Engineer: The target is an archaeal small CPxCG-related zinc finger protein, and the starting design is a 94-residue minibinder.

Target sequence: MTDDTDPQVPIICEECGTETSVPLSDVGDQLETHNENRHDGEECAEIEPALKSQIQDLVAKDIGLLE

Starting design: SRRHRKKLTKILEKAAGSEKEAEKIADRIMKKAAKKIAGLGASNMDIFVNVADMKVEKYIDESPEKIEKMIMDFIDKFPAKIEEKVKEALNNNS

The two are predicted to dock like this:
Amino acid sequence: MTDDTDPQVPIICEECGTETSVPLSDVGDQLETHNENRHDGEECAEIEPALKSQIQDLVAKDIGLLE
Amino acid sequence: SRRHRKKLTKILEKAAGSEKEAEKIADRIMKKAAKKIAGLGASNMDIFVNVADMKVEKYIDESPEKIEKMIMDFIDKFPAKIEEKVKEALNNNS
Repeated sequence: MTDDTDPQVPIICEECGTETSVPLSDVGDQLETHNENRHDGEECAEIEPALKSQIQDLVAKDIGLLE
Repeated sequence: SRRHRKKLTKILEKAAGSEKEAEKIADRIMKKAAKKIAGLGASNMDIFVNVADMKVEKYIDESPEKIEKMIMDFIDKFPAKIEEKVKEALNNNS
């Protein structure tokens, strides 16, 4: 899992129709900046729902909550 | 955020037995989570709350104090765990 490249994380905003990818290290800042600049701080932009679901399942499996 | 706090409170009512106790526990958890998780974005808070829900359901018979400690310990490990699983998920999709 250690890797020389910074993985690109897809983010979407249904309000704007924005679909883009940002480096993992920038996800938090990019989401906050987008929501502040475009949506007055509302939490409109998020990690792509399919990826978010995958991540959630992997975390749950890792700590023994899912099979 | 306020929606995450409300959701966490409702989850904890399953274990705490009263809304007032659940609110106090949720407030303490959200205070720590805001410092360690919310800066990673609302999507990561969504993941955190959903996994916490699963944790509460699995350990529903434990004391509210033990459940709170388990969730607090999970917060400490969450940033590294989310980074690892994001990379794993992206690798699986590529």

How does the binder sit?

Analyst: The structures and binding effects discussed here are all computed, not measured. The binder's third and fourth helices lie against a largely helical surface, covering the target's Leu24, Ile55, Leu58, Val59, Ile63 and Leu65. Salt bridges join binder Arg3 to target Glu43, binder Asp46 to target Lys52, and binder Lys81 and Lys85 to target Asp62.

Engineer: The first step is p.Ala42Ser + p.Lys55Ile. In the binder's third helix, Ala42 rests against target Glu43, and Lys55 against target Leu65. What happens?

Analyst: The pair is a better predicted binder and becomes the working design. Both positions keep their partners. Isoleucine plausibly suits a leucine neighbor better than charged lysine does, but neither swap is tested alone.

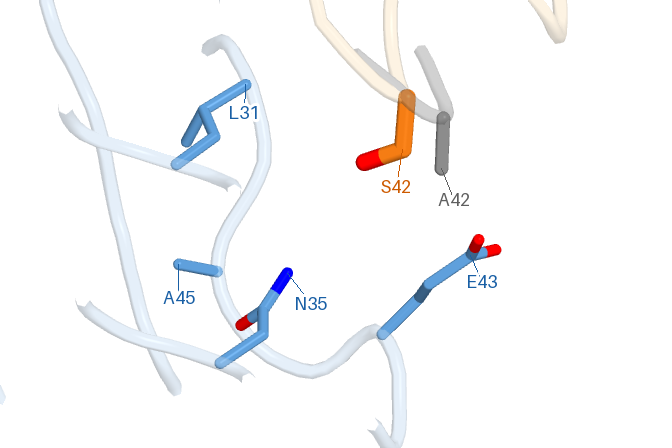
The p.Ala42Ser swap near target Leu31, Asn35, Glu43 and Ala45, with the old side chain gray, the new one orange and target residues blue. These views use one predicted model apiece and draw its polar contacts as dashes; a bond that most other predictions lack is treated as absent in the text.

Engineer: Next is p.Lys81Leu, in the fourth helix. The lysine pairs with target Asp62 and touches target Ile63.

Analyst: It is level by the score, so Lys81 stays. Leucine lies against the target's Val59 and Asp62, and that packing may offset the lost salt bridge.

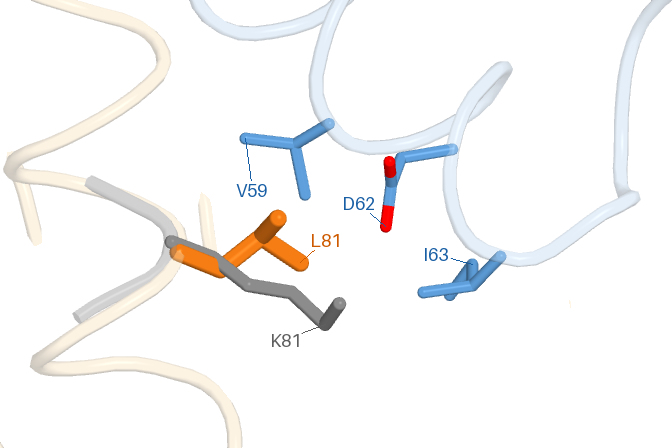
The p.Lys81Leu swap with target Val59, Asp62 and Ile63.

Engineer: What about p.Arg3Lys + p.Ser43Asn? Arg3 reaches target Glu43 from the first helix, while Ser43, in the third, touches target Ile47 and hydrogen-bonds to its backbone.

Analyst: The combination underperforms in silico and is dropped. Lys3 finds no lasting partner. Asn43 keeps serine's contacts, touches the target's Glu46 and Lys52, and hydrogen-bonds to that lysine. Binder Glu83 leaves target Leu24. Either swap could be responsible.

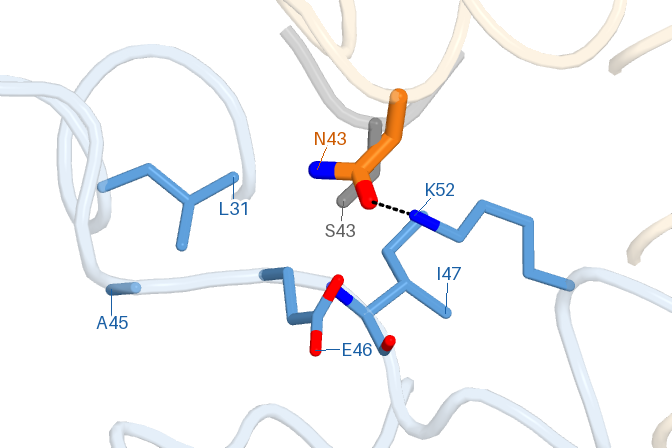
The p.Ser43Asn swap among target Leu31, Ala45, Glu46, Ile47 and Lys52.

Engineer: And p.Ser43Asn alone, replacing that serine on target Ile47?

Analyst: It is less likely to bind than the working design, by the model, so serine remains. Asparagine makes the same added contacts. Elsewhere, binder Leu40 meets the target's Val27 and Ile47, and binder Lys87 replaces Glu83 against target Leu24. The fit seems to shift, but the contacts don't explain the decline.

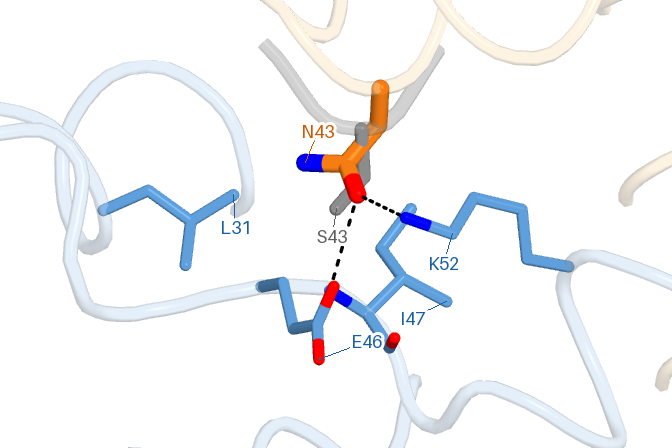
The p.Ser43Asn swap with target Leu31, Glu46, Ile47 and Lys52.

Engineer: Then p.Arg3Lys alone, at the salt bridge to target Glu43?

Analyst: That is disfavored by the calculation, and Arg3 stays. Lysine does form the bridge here, so charge alone seems insufficient. Arginine's longer reach and broad guanidinium group may hold the carboxylate better.

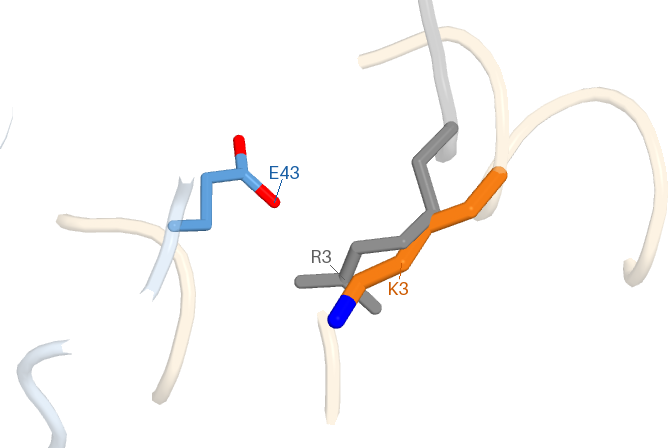
The p.Arg3Lys swap with target Glu43.

Engineer: The next step, p.Ile60Pro, changes a binder loop residue with no persistent partner on the target.

Analyst: The variant is a poorer predicted binder and is set aside. Proline has no partner either, yet binder Leu40, Lys87 and Glu83 rearrange their contacts as they do with the lone asparagine swap. Proline's restricted backbone may alter how the loop positions the helices.

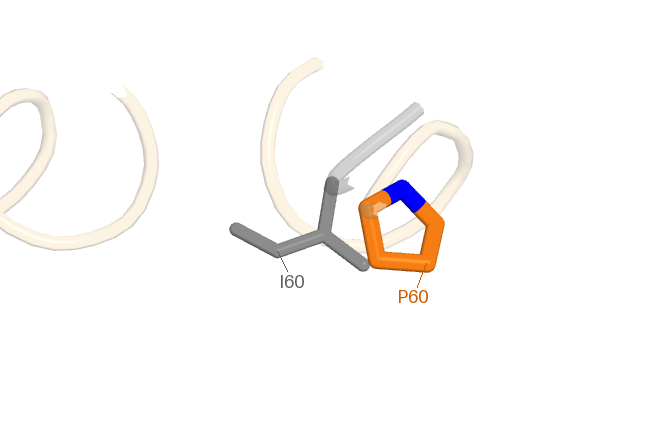
The p.Ile60Pro swap, with the old binder laid onto the new pose and no target residue near enough to draw.

Engineer: How about p.Leu40Ser + p.Glu88Ser? Leu40, in the second helix, grazes the target's Val27 and Gly28. Glu88, in the fourth, leans on target Leu58.

Analyst: It is far inferior by the score, and neither swap is kept. Ser40 has no reliable target contact, and Ser88 only brushes Leu58. Both side chains shrink, probably costing packing that new contacts, such as binder Leu90 with target Val9, cannot replace. Their separate effects are unknown.

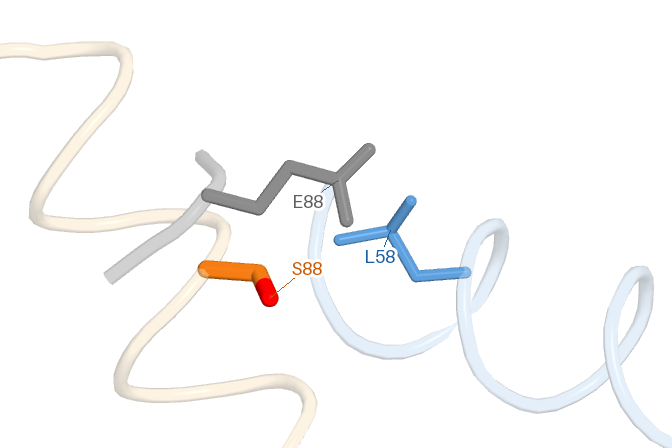
The p.Glu88Ser swap with target Leu58.

Engineer: Now p.Asn44Phe, in the third helix, where the asparagine just skims target Ile47.

Analyst: This outperforms in silico and becomes the working design. The ring settles against the target's Leu24, Val27 and Ile47, and binder Leu40 gains a backbone-to-backbone hydrogen bond with target Gly28. A large nonpolar group likely covers a greasy patch that the small amide left mostly unused.

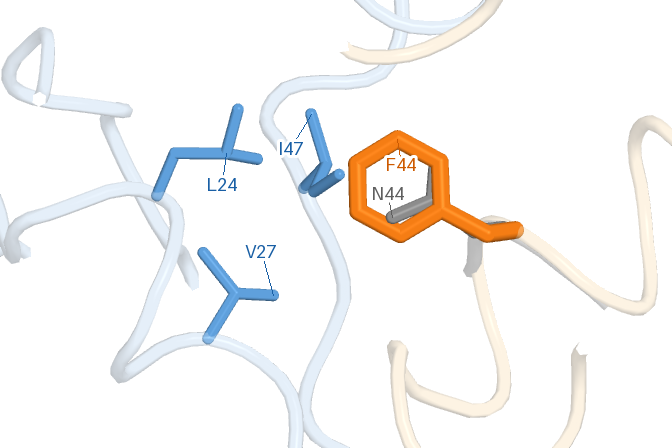
The p.Asn44Phe swap with target Leu24, Val27 and Ile47.

Engineer: On that design comes p.Ser43Asn. The serine still touches target Ile47 and bonds to its backbone.

Analyst: This time the swap is favored by the calculation and joins the working design. Asn43 makes its earlier contacts with the target's Glu46, Ile47 and Lys52, and also reaches target Leu31. Binder Ser42 now hydrogen-bonds to target Glu43, although the Leu40 backbone bond disappears and binder Glu84 approaches the similarly charged target Asp62. Only Phe44 distinguishes this background from the earlier one, so the ring may seat the helix where asparagine fits. A swap's value can depend on its neighbor.

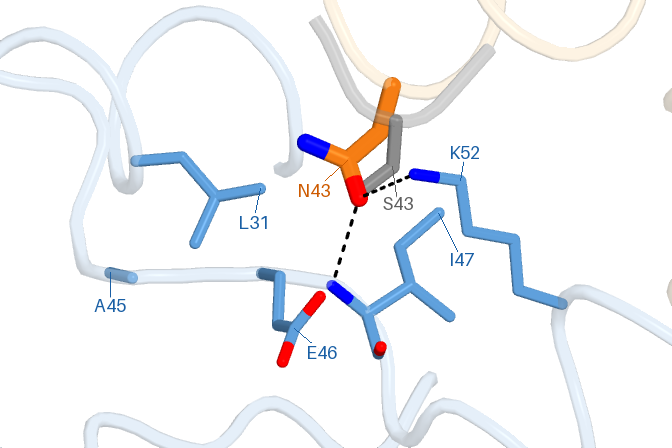
The p.Ser43Asn swap beside target Leu31, Ala45, Glu46, Ile47 and Lys52.

Engineer: What does p.Asn43Leu + p.Asp46Tyr do? Asn43 hydrogen-bonds to the target's Ile47 backbone and Lys52, and binder Asp46 forms a salt bridge with that lysine.

Analyst: It is a much poorer predicted binder and is discarded. Leu43 makes only glancing contacts, and Tyr46 lies against Lys52 with no charge to offer. Both hydrogen bonds and the bridge vanish together, which suggests this spot needs polar partners, without showing which loss matters more.

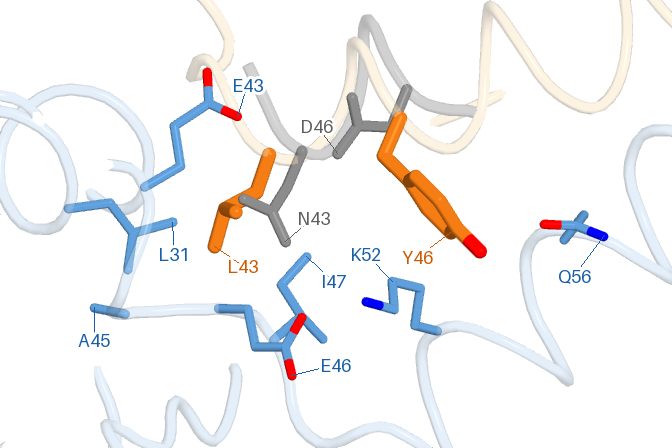
The p.Asn43Leu + p.Asp46Tyr swaps with target Leu31, Glu43, Ala45, Glu46, Ile47, Lys52 and Gln56.

Engineer: Next is p.Leu40Gly. In the working design, that leucine only brushes target Gly28.

Analyst: By the model, it is far less likely to bind, so Leu40 stays. Glycine grazes the target's Val27 and Gly28, and binder Ile82 gains contact with target Ile55, neither of which explains the drop. Leucine may support the binder's own shape, whereas glycine removes the side chain and tends to loosen helices.

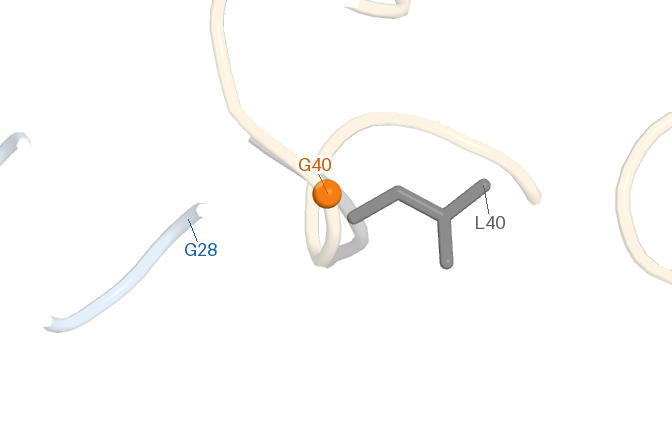
The p.Leu40Gly swap with target Gly28.

Engineer: And p.Val51Ala + p.Lys81Arg? Val51, in the third helix, lightly touches the target's Gln56, Val59, Ile63 and Leu65. Lys81 bridges to target Asp62 and meets target Ile63.

Analyst: The pair underperforms in silico and is not kept. Ala51 only skims Val59 and Ile63, and Arg81 grazes Asp62 without a bridge. Binder Met54 and Ile55 lose target Leu65, and binder Asn43 loses target Leu31. Despite a few gains elsewhere, a thinner nonpolar contact or the missing bridge could account for it.

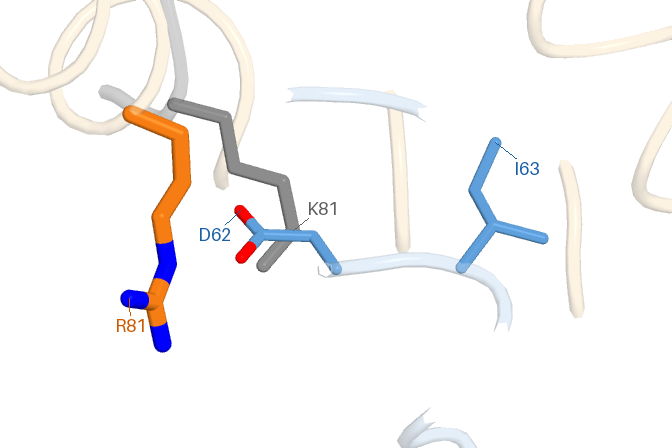
The p.Lys81Arg swap with target Asp62 and Ile63.

Engineer: Then p.Arg3Asn + p.Leu40Phe, changing the arginine paired with target Glu43 and the leucine at the edge of target Gly28.

Analyst: It is inferior by the score, leaving the working design unchanged. Asn3 makes no lasting contact. Phe40 bonds to Gly28 backbone to backbone, which needs no ring, and binder Asn43 slips off target Leu31. The lost salt bridge is a plausible cause, though phenylalanine may contribute.

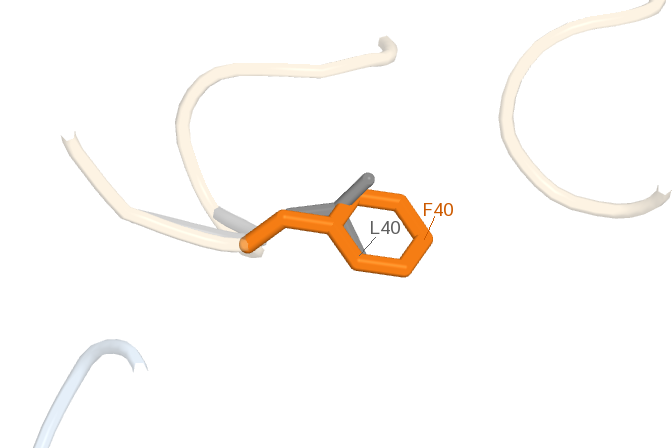
The p.Leu40Phe swap, with no target residue close enough to draw.

Engineer: What about p.Arg3Glu, reversing the charge that faces target Glu43?

Analyst: The calculation disfavors it, and arginine is retained. Glu3 has no stable partner, as expected for one carboxylate facing another, and binder Asn43 again loses target Leu31. Together with the lysine result, this suggests that both charge and shape count.

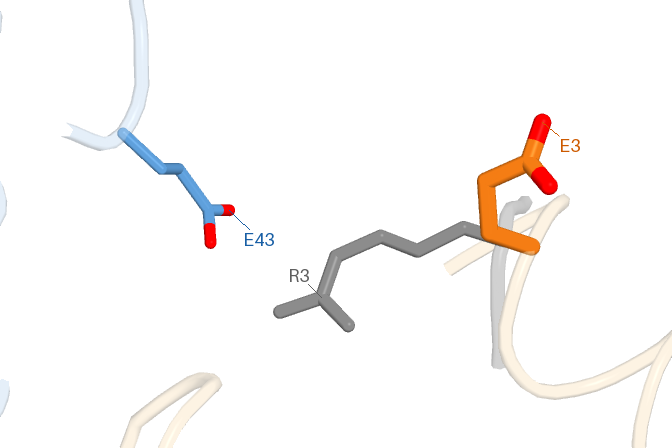
The p.Arg3Glu swap with target Glu43.

Engineer: Now p.Ala33Val + p.Val51Ile. Ala33, in the second helix, has no regular target contact. Val51 grazes the target's Gln56, Val59, Ile63 and Leu65.

Analyst: It is about as likely to bind, by the model, and is not carried forward. Val33 still has no partner. Ile51 sits more firmly against Gln56 and Val59, and binder Ala89 meets target Gln54. There seems to be room for the extra bulk, without a net gain for the pair.

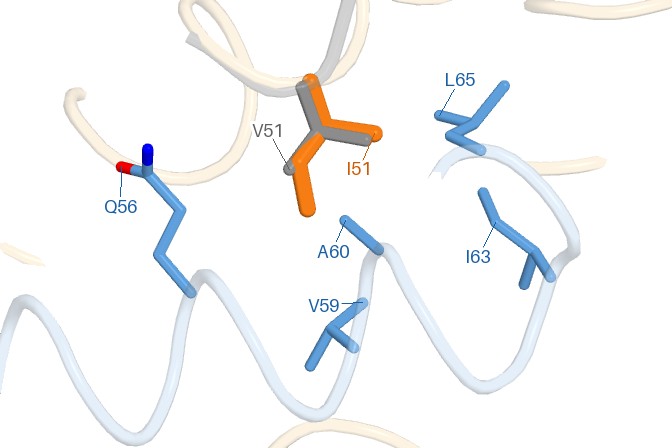
The p.Val51Ile swap with target Gln56, Val59, Ala60, Ile63 and Leu65.

Engineer: How does p.Leu40Asn fare, at that light contact with target Gly28?

Analyst: It is a poorer predicted binder, so leucine remains. Asn40 forms a backbone-to-backbone bond with Gly28, while binder Asn43 loses target Leu31. Designs with serine, glycine, phenylalanine or asparagine here all fall behind, though serine and phenylalanine come with other swaps. Leucine's size and nonpolar shape may help position the neighboring stretch of binder.

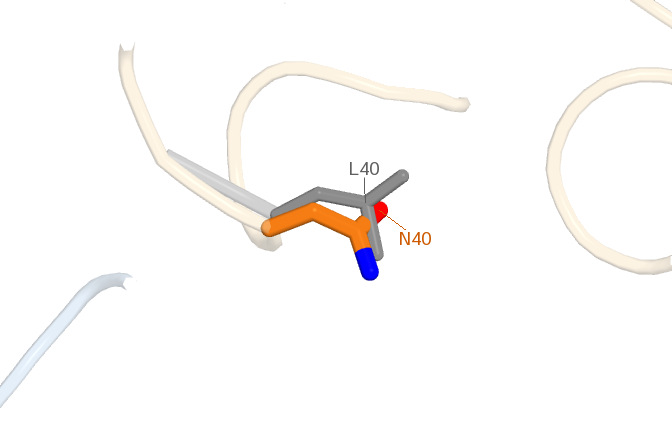
The p.Leu40Asn swap, with no target residue within drawing range.

Engineer: Next is p.Met54Leu + p.Glu83Trp. Met54, in the third helix, touches the target's Ala60, Leu65 and Leu66. Glu83, in the fourth, touches target Leu24.

Analyst: The pair holds even in silico and is not adopted. Leu54 keeps only Leu65, while Trp83 spreads across the target's Asp6, Pro7, Leu24 and Ser25. A loss at one site may cancel a gain at the other, or both may be neutral.

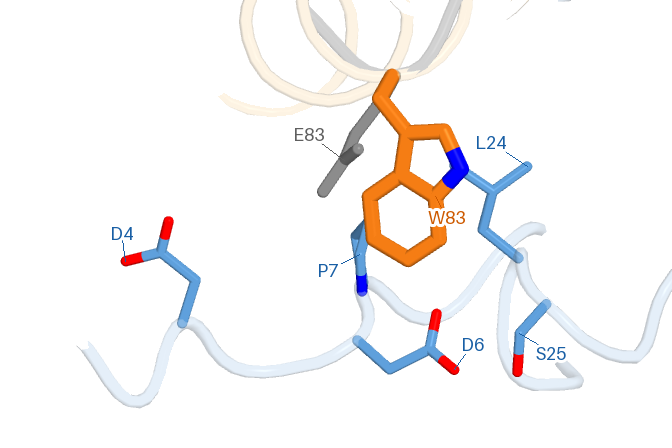
The p.Glu83Trp swap with target Asp4, Asp6, Pro7, Leu24 and Ser25.

Engineer: And p.Ile82Tyr + p.Leu90Thr, both in the fourth helix? Ile82 brushes the target's Ile55 and Val59, and Leu90 rests on the target's Pro7 and Leu51.

Analyst: The calculation strongly disfavors it, and both swaps are dropped. Tyr82 meets target Leu24 instead, and Thr90 keeps only Leu51. Across the interface, binder Asn43 loses target Leu31 and binder Phe44 loses target Val27. The bulky tyrosine may crowd the fit, or the smaller threonine may weaken an anchor.

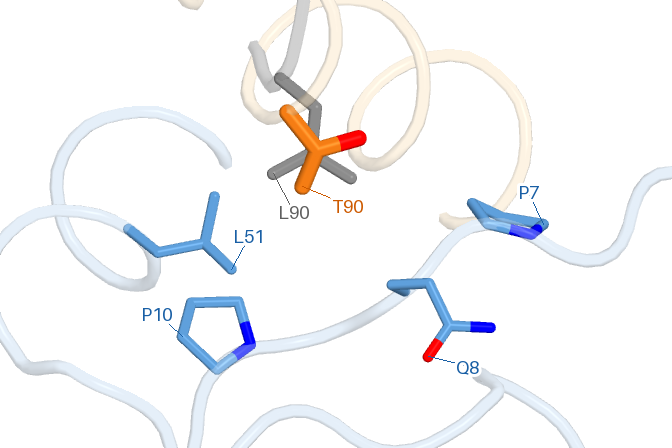
The p.Leu90Thr swap with target Pro7, Gln8, Pro10 and Leu51.

Engineer: Which design comes out best overall?

Analyst: The one carrying p.Ala42Ser + p.Ser43Asn + p.Asn44Phe + p.Lys55Ile, all in the third helix. It is a far better predicted binder than the start, and its interface is modelled with confidence.

Final design: SRRHRKKLTKILEKAAGSEKEAEKIADRIMKKAAKKIAGLGSNFMDIFVNVADMIVEKYIDESPEKIEKMIMDFIDKFPAKIEEKVKEALNNNS

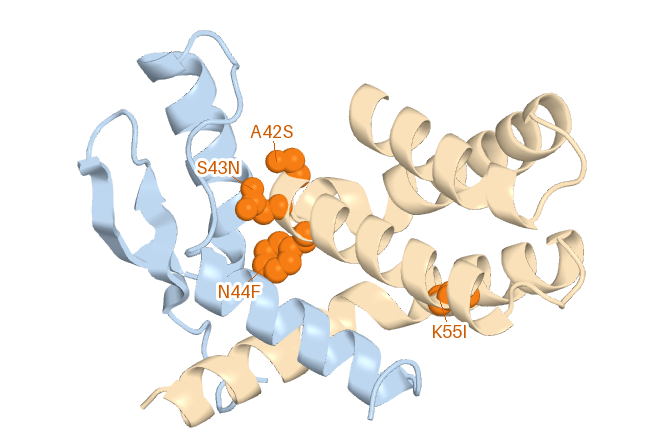
The whole final complex, with the target pale blue, the binder pale orange and side chains that differ from the start as orange spheres.

Engineer: So what does this target want from a binder?

Analyst: The predictions favor nonpolar coverage with well-placed polar partners. The clearest case is phenylalanine at binder position 44, against the target's Leu24, Val27 and Ile47. With that ring present, asparagine is preferred at 43, bonding to the target's Ile47 backbone and Lys52, with binder Asp46 supplying the opposite charge to that lysine. Arginine is preferred at 3, facing target Glu43, and leucine at 40, despite its slight contact. Binder Ser42 and Ile55 are supported only as a pair.

Binder Ile47, Met54, Phe74, Val86 and Leu90 supply much of the remaining nonpolar contact, and binder Lys81 and Lys85 pair with target Asp62, although leucine does about as well at 81.

The predictions argue against replacing binder Arg3 or Leu40, putting proline at 60, or removing the polar groups at 43 and 46 together. They also disfavor serines at both 40 and 88, alanine at 51 with arginine at 81, and tyrosine at 82 with threonine at 90. Added contacts alone are no guarantee of better predicted binding.